# Antibody replacements against a Jannaschia Lrp/AsnC ligand binding domain

The target is an Lrp/AsnC ligand binding domain-containing protein from Jannaschia: MHCVFVQIRCRPGTTYAVADAIVLREIHSELYSTSGEFDLLMKLYIPEGADTGRFINDNLLDIDGIERTFTTITFNTF

Starting antibody Fv, with heavy (H:) and light (L:) chains each numbered sequentially: VH: EVQLVESGGGLVKPGGSLKLSCAASGFTFDKHSMSWVRQTPEKRLEWVAMILGYNSKTYYPDSVKGRFTISRDNAKNTLYLQMSSLRSEDTAMYYCARSKGYFGFDYWGQGTLVTVSA VL: DIQMTQSPASQSASLGESVTITCLASQTVSYSLAWYQQKPGKSPQLLIYAVNQLADGVPSRFSGSGSGTKFSFKISSLQAEDFVSYYCQQKRSYPTTFGGGTKLEIK

Predicted structure:
């Protein structure tokens, strides 16, 4: 499993509905509401051999209310 | 060590009610989504209820919706399944299962048998 | 609802052989595909999650593969304890659903 972080921008008024959809799917390891340009920060693990972009597209981006995402790929932990 | 121990199964007549319990230990119970999964006499596995760890929202398949209620007592590390309006097709071994999120169920109890028979 | 069609329902094999069990999903399940082992009189135990990730303590003779709608579970070099039942599961979409199971019998 490989760790990534996804920042999620939601349409105004949809953040909790988006969070509920993510939580129902249980795709996240951690999920937070945040201030600033994005509304949610999600930590998740990508299966070995999976295409990260396709995994996120298939399991996140069909949720109604998501305007855009920004994915940070990690290489190592300290 | 993660442990899940179910109890409360038994023989009940059609139309009757029964409440199952699942005692959990060895993990932070309130942070985990939990499910009930049953195995029929024909050995088919069927998910019957889920309660989320995040917000305790509950979900059911159509086959039991309105008849079964999943609940949890986080202070007692206990999961419950209240069953009502029981039918013969509800006869099964009922397992308590801990969610591994999107990826399945990583721990299962030993099961408790529910028999619905006149 | 997503149907999981598992095949075969039963299979005979000899010690040391390899077997492959297949699950077909009626819709894509992405990487939300798990495999369980169930010994007689016991609850299911998770063997493989995320299509191909071994659960802790699972021997390397077990493997999973596949994508989208078609998935395979393979046991290489069969041991006596492997002649039990196996189930696949999708958890991409609720209701989460299981295959009908495969009973592996010694020849």
């Amino acid at each position: 499993m490989h760790c990534v972080f996804v920042q999620i921008r939601c349409r105004p008024g949809t953040t909790y509905a988006v969070a509920d959809a993510i939580v129902l799917r249980e795709i996240h390891s951690e999920l937070y509401s945040t201030s600033g340009e994005f509304d949610l920060l999600m930590k998740l693990y990508i299966p070995e051999g999976a295409d990260t972009g396709r995994f996120i597209n298939d399991n996140l981006l069909d949720i109604d209310g998501i305007e855009r995402t920004f994915t940070t790929i990690t290489f190592n932990t300290f | 060590e993660v442990q899940l121990v179910e109890s409360g199964g038994g023989l009940v007549k059609p139309g009757g009610s029964l409440k199952l319990s699942c005692a959990a230990s060895g993990f932070t119970f309130d942070k985990h989504s939990m499910s009930w999964v049953r195995q029929t006499p024909e050995k088919r596995l069927e998910w019957v209820a889920m309660i989320l760890g995040y917000n305790s929202k509950t979900y059911y398949p159509d086959s039991v919706k309105g008849r079964f209620t999943i609940s949890r007592d986080n202070a007692k590390n206990t999961l419950y399944l209240q069953m009502s309006s029981l039918r013969s097709e509800d006869t099964a071994m009922y397992y308590c299962a801990r969610s591994k999120g999107y990826f399945g169920f990583d721990y299962w109890g030993q099961g408790t048998l529910v028999t619905v028979s006149a | 609802d997503i149907q999981m069609t598992q095949s075969p329902a039963s299979q005979s094999a000899s010690l040391g052989e390899s077997v492959t069990i297949t699950c077909l999903a009626s819709q894509t399940v992405s990487y939300s595909l798990a495999w369980y082992q169930q010994k007689p009189g016991k609850s299911p135990q998770l063997l493989i999650y995320a299509v191909n990730q071994l659960a802790d303590g699972v021997p390397s003779r077990f493997s999973g593969s596949g994508s989208g709608t078609k998935f395979s579970f393979k046991i290489s070099s069969l041991q006596a304890e492997d002649f039990v039942s196996y189930y696949c599961q999708q958890k991409r979409s609720y209701p989460t659903t299981f295959g009908g199971g495969t009973k592996l019998e010694i020849k």

All structures and outcomes here are predictions from a model, and none has been checked by experiment.

## H:Y102K + L:R92D

How does the starting template respond to lysine in CDR-H3 and aspartate in CDR-L3?

Result: The pair is computed to be strongly unfavorable, and the template stays. In it, H:Tyr102 lies against the target's Ile27, Phe55 and Asn59, while L:Arg92 forms a salt bridge with target Asp62. The design has no reliable pose. Lysine probably cannot match the ring's packing, and aspartate would bring negative charge near target Asp58 and Asp62.

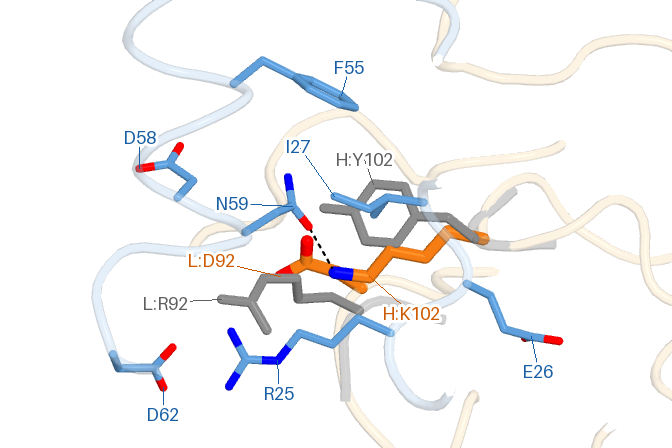
H:Y102K + L:R92D near Phe55, Asn59 and Asp62, with old side chains gray, new ones orange and target residues blue. Throughout, dashed lines are the polar contacts of just the one model drawn; the text follows the consensus of the predictions, so the two can differ.

## L:Y31F + L:A50D

What if CDR-L1 loses a hydroxyl and CDR-L2 gains an acid?

Result: This design is computed to be highly unfavorable. L:Tyr31 originally rests on target Ala50 and Phe55, and L:Ala50 on target Pro47. The model cannot place the new complex with confidence. A charge against proline may be costly, although the missing hydroxyl could also matter.

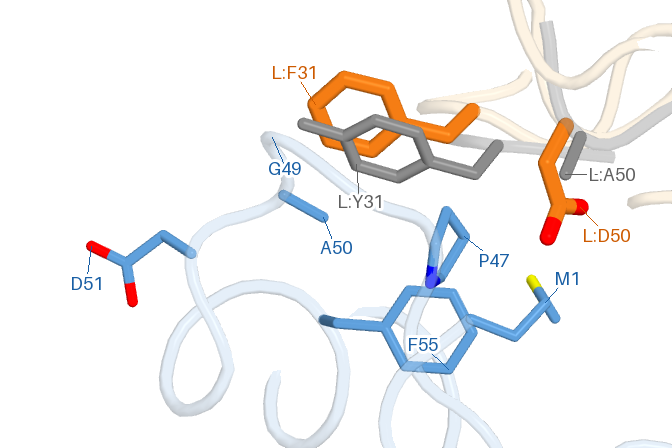
L:Y31F + L:A50D laid onto the template's pose, near target Pro47, Ala50 and Phe55.

## L:Y49K + L:R92Y

What comes of a framework lysine together with a tyrosine in CDR-L3?

Result: The combination is computed to be unfavorable. L:Tyr49 only grazes target Met1, and lysine finds no lasting contact. L:Tyr92 keeps the hydrogen bond to the target's Asp58 backbone and adds a backbone hydrogen bond with Arg25, but gives up the Asp62 salt bridge. H:Tyr102 also leaves target Asn59 for Tyr45 and Pro47, which may contribute to the decline.

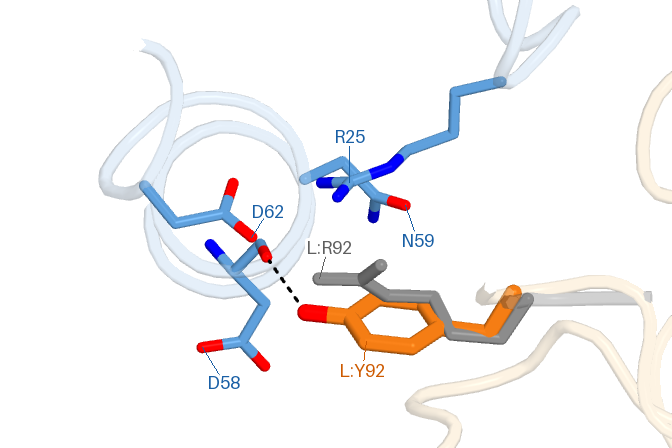
L:R92Y beside target Arg25, Asp58, Asn59 and Asp62.

## H:L52Y + L:Y94K

How do tyrosine in CDR-H2 and lysine in CDR-L3 fare?

Result: Together they are computed to be favorable, and this design becomes the template. H:Tyr52 keeps leucine's packing on target Val23 and also reaches His28, with both packing and a hydrogen bond. L:Lys94 still lies on target Leu24, now hydrogen bonds to its backbone, and turns tyrosine's hydrogen bond with Glu26 into a salt bridge.

Either gain could outweigh the losses nearby, which include the bond from H:Ser33 to target Glu26 and the packing of H:Tyr54 on Val23.

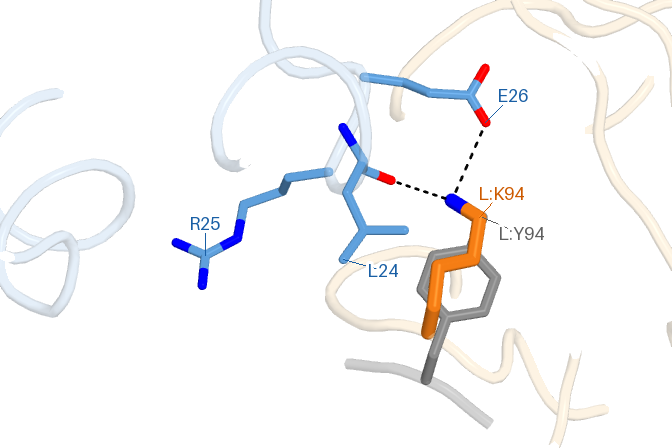
L:Y94K beside target Leu24, Arg25 and Glu26.

## H:Y52F + H:G101T

What happens with phenylalanine at H:52 and threonine in CDR-H3?

Result: The change is computed to be unfavorable. H:Phe52 packs on target Val23, Leu24 and Glu26 but loses His28, to which it has no hydroxyl to offer. H:Thr101, like the glycine before it, hardly meets the target. The lost hydrogen bond is a plausible cause, as is a branched side chain restricting the loop.

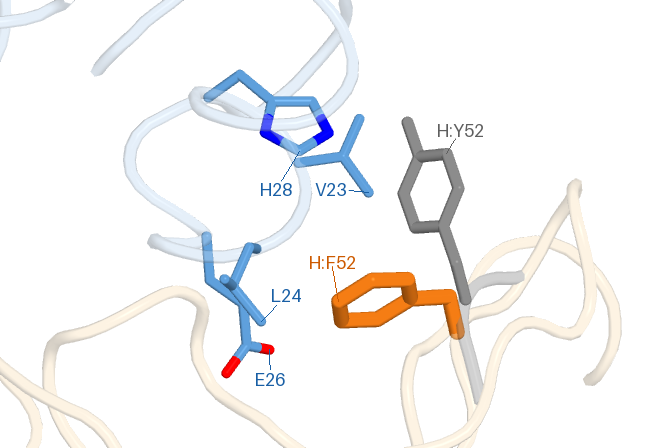
H:Y52F among target Val23, Leu24, Glu26 and His28.

## L:N52K + L:Q53T

What do neighboring replacements in CDR-L2 do?

Result: They are computed to be favorable, and both join the template. L:Lys52 packs on target Glu48, which asparagine only brushed, while the shorter L:Thr53 largely withdraws from it. A positive side chain plausibly suits this acidic loop, though no salt bridge appears. Elsewhere, L:Ala50 regains contact with target Pro47, and L:Arg92 loses its hydrogen bond to Asn59.

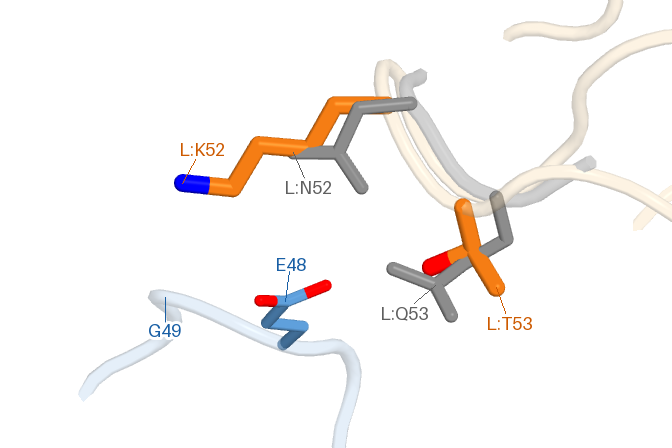
L:N52K + L:Q53T next to target Glu48 and Gly49.

## H:Y59K + H:F103T

What follows when lysine and threonine replace rings in CDR-H2 and CDR-H3?

Result: The outcome is computed to be very unfavorable, with no dependable pose. In the template, H:Tyr59 covers target Leu24, and H:Phe103 covers Met1 and Pro47. Both patches are nonpolar, so a charged chain and a small polar one probably cover them poorly.

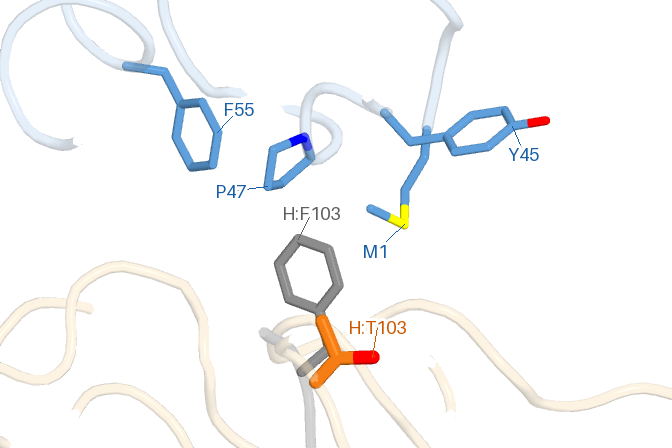
H:F103T near target Met1, Tyr45, Pro47 and Phe55.

## H:K57H + L:R92S

What is the effect of exchanging basic residues for histidine and serine?

Result: This exchange is computed to be markedly unfavorable. H:Lys57 forms a salt bridge with Asp20 on a target helix, and L:Arg92 packs on target Arg25 and hydrogen bonds to the Asp58 backbone. No trustworthy pose emerges afterward. Histidine is mostly neutral and serine is short, so neither is likely to reproduce those interactions.

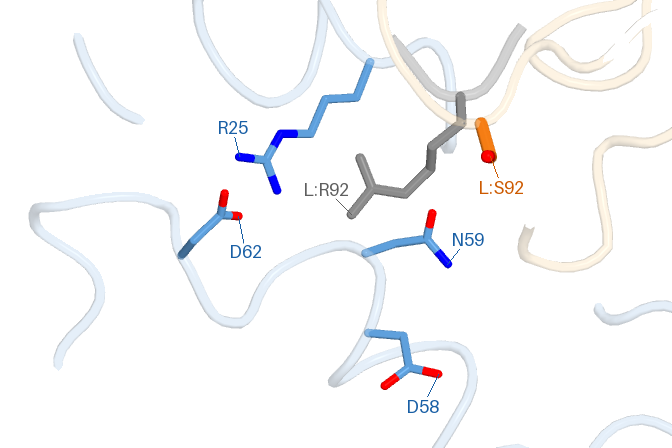
L:R92S near target Arg25, Asp58, Asn59 and Asp62.

## H:Y102R + H:F103Y

How does CDR-H3 respond to arginine followed by tyrosine?

Result: The two are computed to be strongly unfavorable. H:Arg102 preserves the backbone pairing with target Glu26, the contact with Ile27 and the hydrogen bond to Asn59, but no longer packs on Arg25, Phe55 or Asn59. H:Tyr103 stays on target Met1 and Pro47 and adds a hydrogen bond to the Tyr45 backbone.

L:Ser30 and L:Arg92 lose hydrogen bonds too. The extra bond at H:103 apparently cannot offset these and the lost aromatic packing.

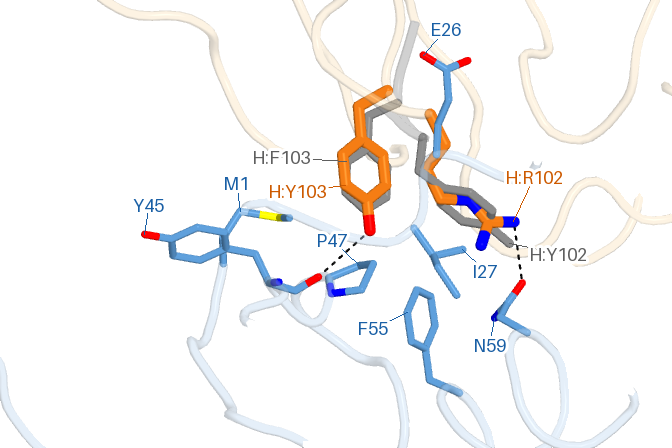
H:Y102R + H:F103Y among target Met1, Glu26, Ile27, Tyr45, Pro47, Phe55 and Asn59.

## H:M50R + H:S99I

What about arginine in CDR-H2 with isoleucine in CDR-H3?

Result: Here the effect is computed to be severely unfavorable, and the pose is uncertain. H:Met50 packs on target Glu26, and H:Ser99 hydrogen bonds to it. Isoleucine cannot supply that side-chain bond. Arginine might seem a natural partner for glutamate, but L:Lys91 and L:Lys94 already pair with it, so more bulk and charge may crowd the site.

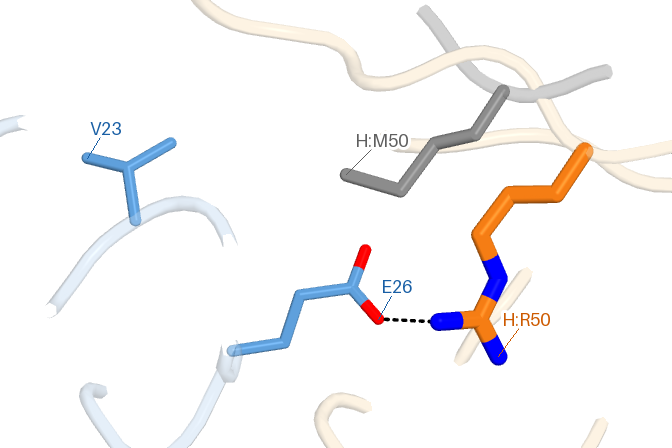
H:M50R near target Val23 and Glu26.

## L:Y31S + L:R92P

Where do serine in CDR-L1 and proline in CDR-L3 lead?

Result: They lead to a design computed to be highly unfavorable, with no settled placement. The template's L:Tyr31 spans target Pro47, Ala50 and Phe55, a surface serine is probably too small to cover. Proline removes the side chain that reaches the target's Asp58 backbone and may also distort CDR-L3.

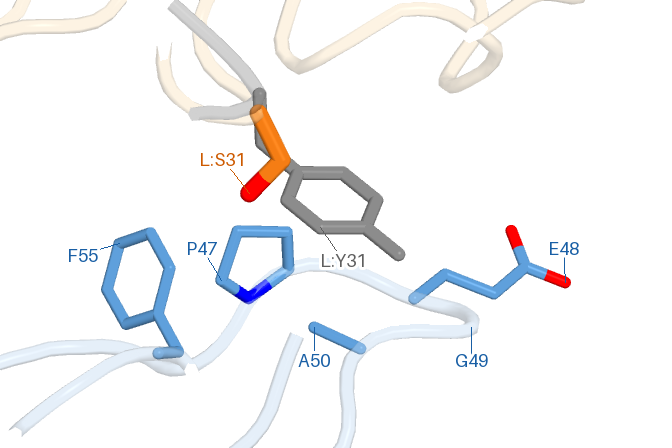
L:Y31S laid onto the template's pose, near target Pro47, Ala50 and Phe55.

## L:Y31V + L:K52R

What happens with valine in CDR-L1 and arginine in CDR-L2?

Result: This pairing is computed to be very unfavorable. Arginine retains the positive charge that sits beside target Glu48, whereas valine lacks tyrosine's reach across Pro47, Ala50 and Phe55. That makes valine the likelier cause, but the design has no credible pose in which to check.

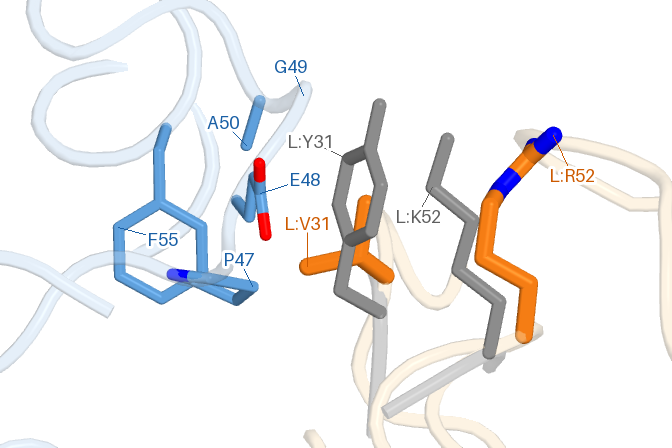
L:Y31V + L:K52R near target Pro47, Glu48, Ala50 and Phe55.

## H:G101Y + L:Y31H

How does tyrosine at H:101 combine with histidine at L:31?

Result: The replacements are computed to be unfavorable. H:Tyr101 gains packing on target Ser29 and Tyr45, but its neighbor H:Tyr102 loses Arg25 and Asn59. The smaller ring of L:His31 holds only target Phe55, releasing Pro47 and Ala50. The new contacts seem to be worth less than the established ones.

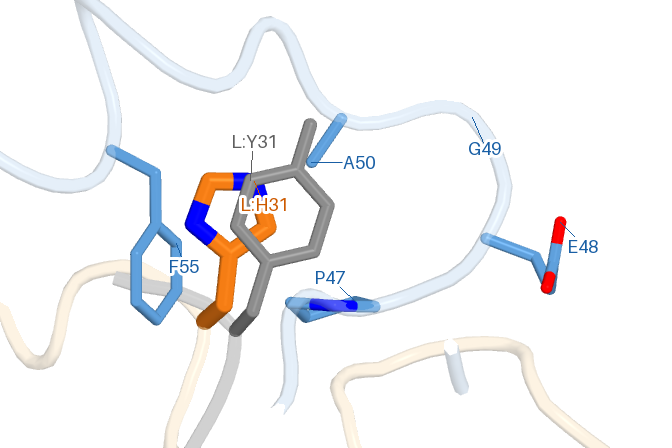
L:Y31H beside target Pro47, Ala50 and Phe55.

## H:Y59W + H:F103N

What results from tryptophan in CDR-H2 and asparagine in CDR-H3?

Result: A large unfavorable effect is computed. H:Trp59 keeps target Leu24 and adds Val23, but H:Asn103 loses Pro47 and only skims Met1. L:Tyr49 and L:Ala50 also come away from target Met1 and Pro47, which suggests that the phenylalanine helps organize this nonpolar cluster.

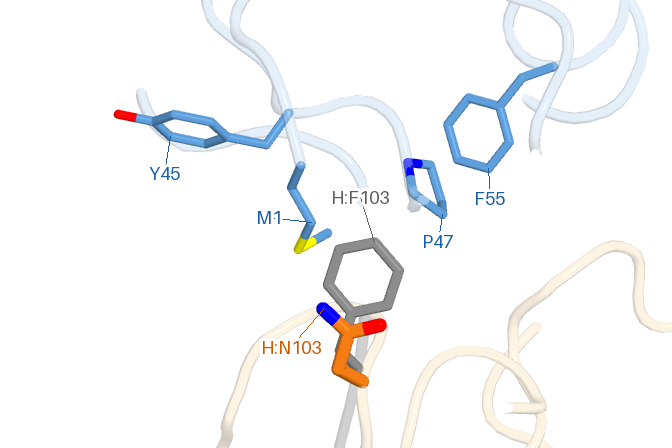
H:F103N near target Met1, Tyr45, Pro47 and Phe55.

## H:G101I + H:F103R

What do isoleucine and arginine do on either side of H:Tyr102?

Result: Their joint effect is computed to be strongly unfavorable. H:Ile101 picks up target Ile27, His28 and Ser29, while H:Arg103 leaves Met1 and Pro47 without finding a stable partner. H:Tyr102 moves from target Arg25 and Asn59 toward Met1 and Tyr45, perhaps filling the space phenylalanine vacates.

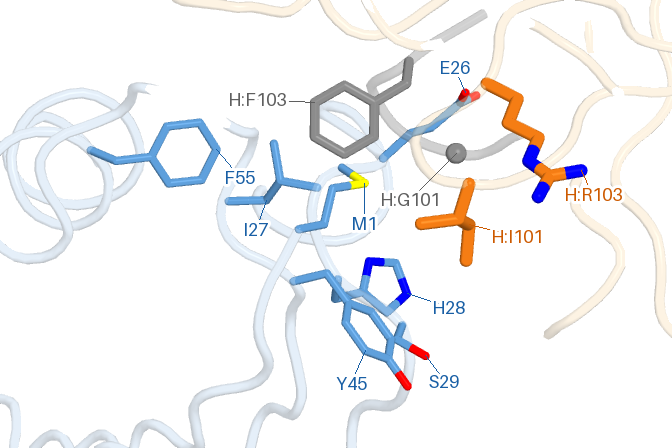
H:G101I + H:F103R among target Met1, Ile27, His28, Ser29 and Tyr45.

## H:L52Y + L:N52K + L:Q53T + L:Y94K

The best design carries these replacements. It is computed to be far more favorable than the start, and its predicted interface is moderately confident.

Final sequences: VH: EVQLVESGGGLVKPGGSLKLSCAASGFTFDKHSMSWVRQTPEKRLEWVAMIYGYNSKTYYPDSVKGRFTISRDNAKNTLYLQMSSLRSEDTAMYYCARSKGYFGFDYWGQGTLVTVSA VL: DIQMTQSPASQSASLGESVTITCLASQTVSYSLAWYQQKPGKSPQLLIYAVKTLADGVPSRFSGSGSGTKFSFKISSLQAEDFVSYYCQQKRSKPTTFGGGTKLEIK

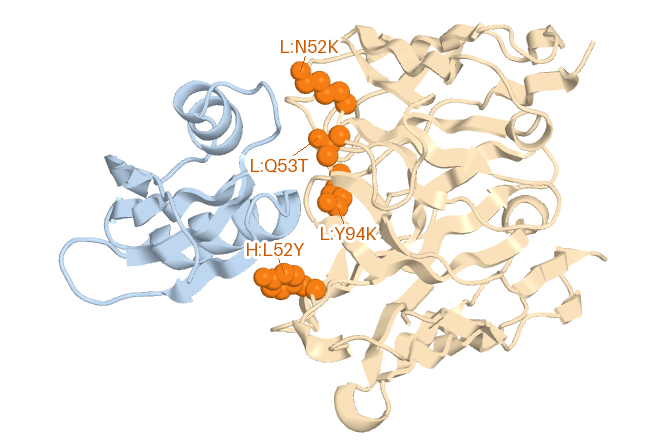
The whole final complex, with the target pale blue, the binder pale orange and side chains that differ from the start as orange spheres.

## What does this target want from a binder?

The predictions favor a polar network around target Glu26, with salt bridges from L:Lys91 and L:Lys94, hydrogen bonds from H:Ser99 and the H:Tyr102 backbone, and packing from H:Met50. They also favor lysines beside the outlying acids: H:Lys57 at target Asp20 and L:Lys52 at Glu48. Arginine remains preferred at L:92, by the target's Asp58 backbone, despite the like charge of Arg25 nearby.

Aromatic rings carry much of the modelled packing. H:Tyr102 sits on target Ile27, Phe55 and Asn59, H:Phe103 on Met1 and Pro47, and L:Tyr31 on Pro47, Ala50 and Phe55. Along the target's Val23 and Leu24, the favored residues are H:Tyr59 and H:Tyr52, which also hydrogen bonds to His28.

The predictions argue against replacing those rings with small or charged side chains, putting an acid at L:50 or L:92, or enlarging H:Gly101, even when it adds contacts. Every replacement is tested alongside another, so these preferences are inferred from pairs and no single replacement's effect is isolated.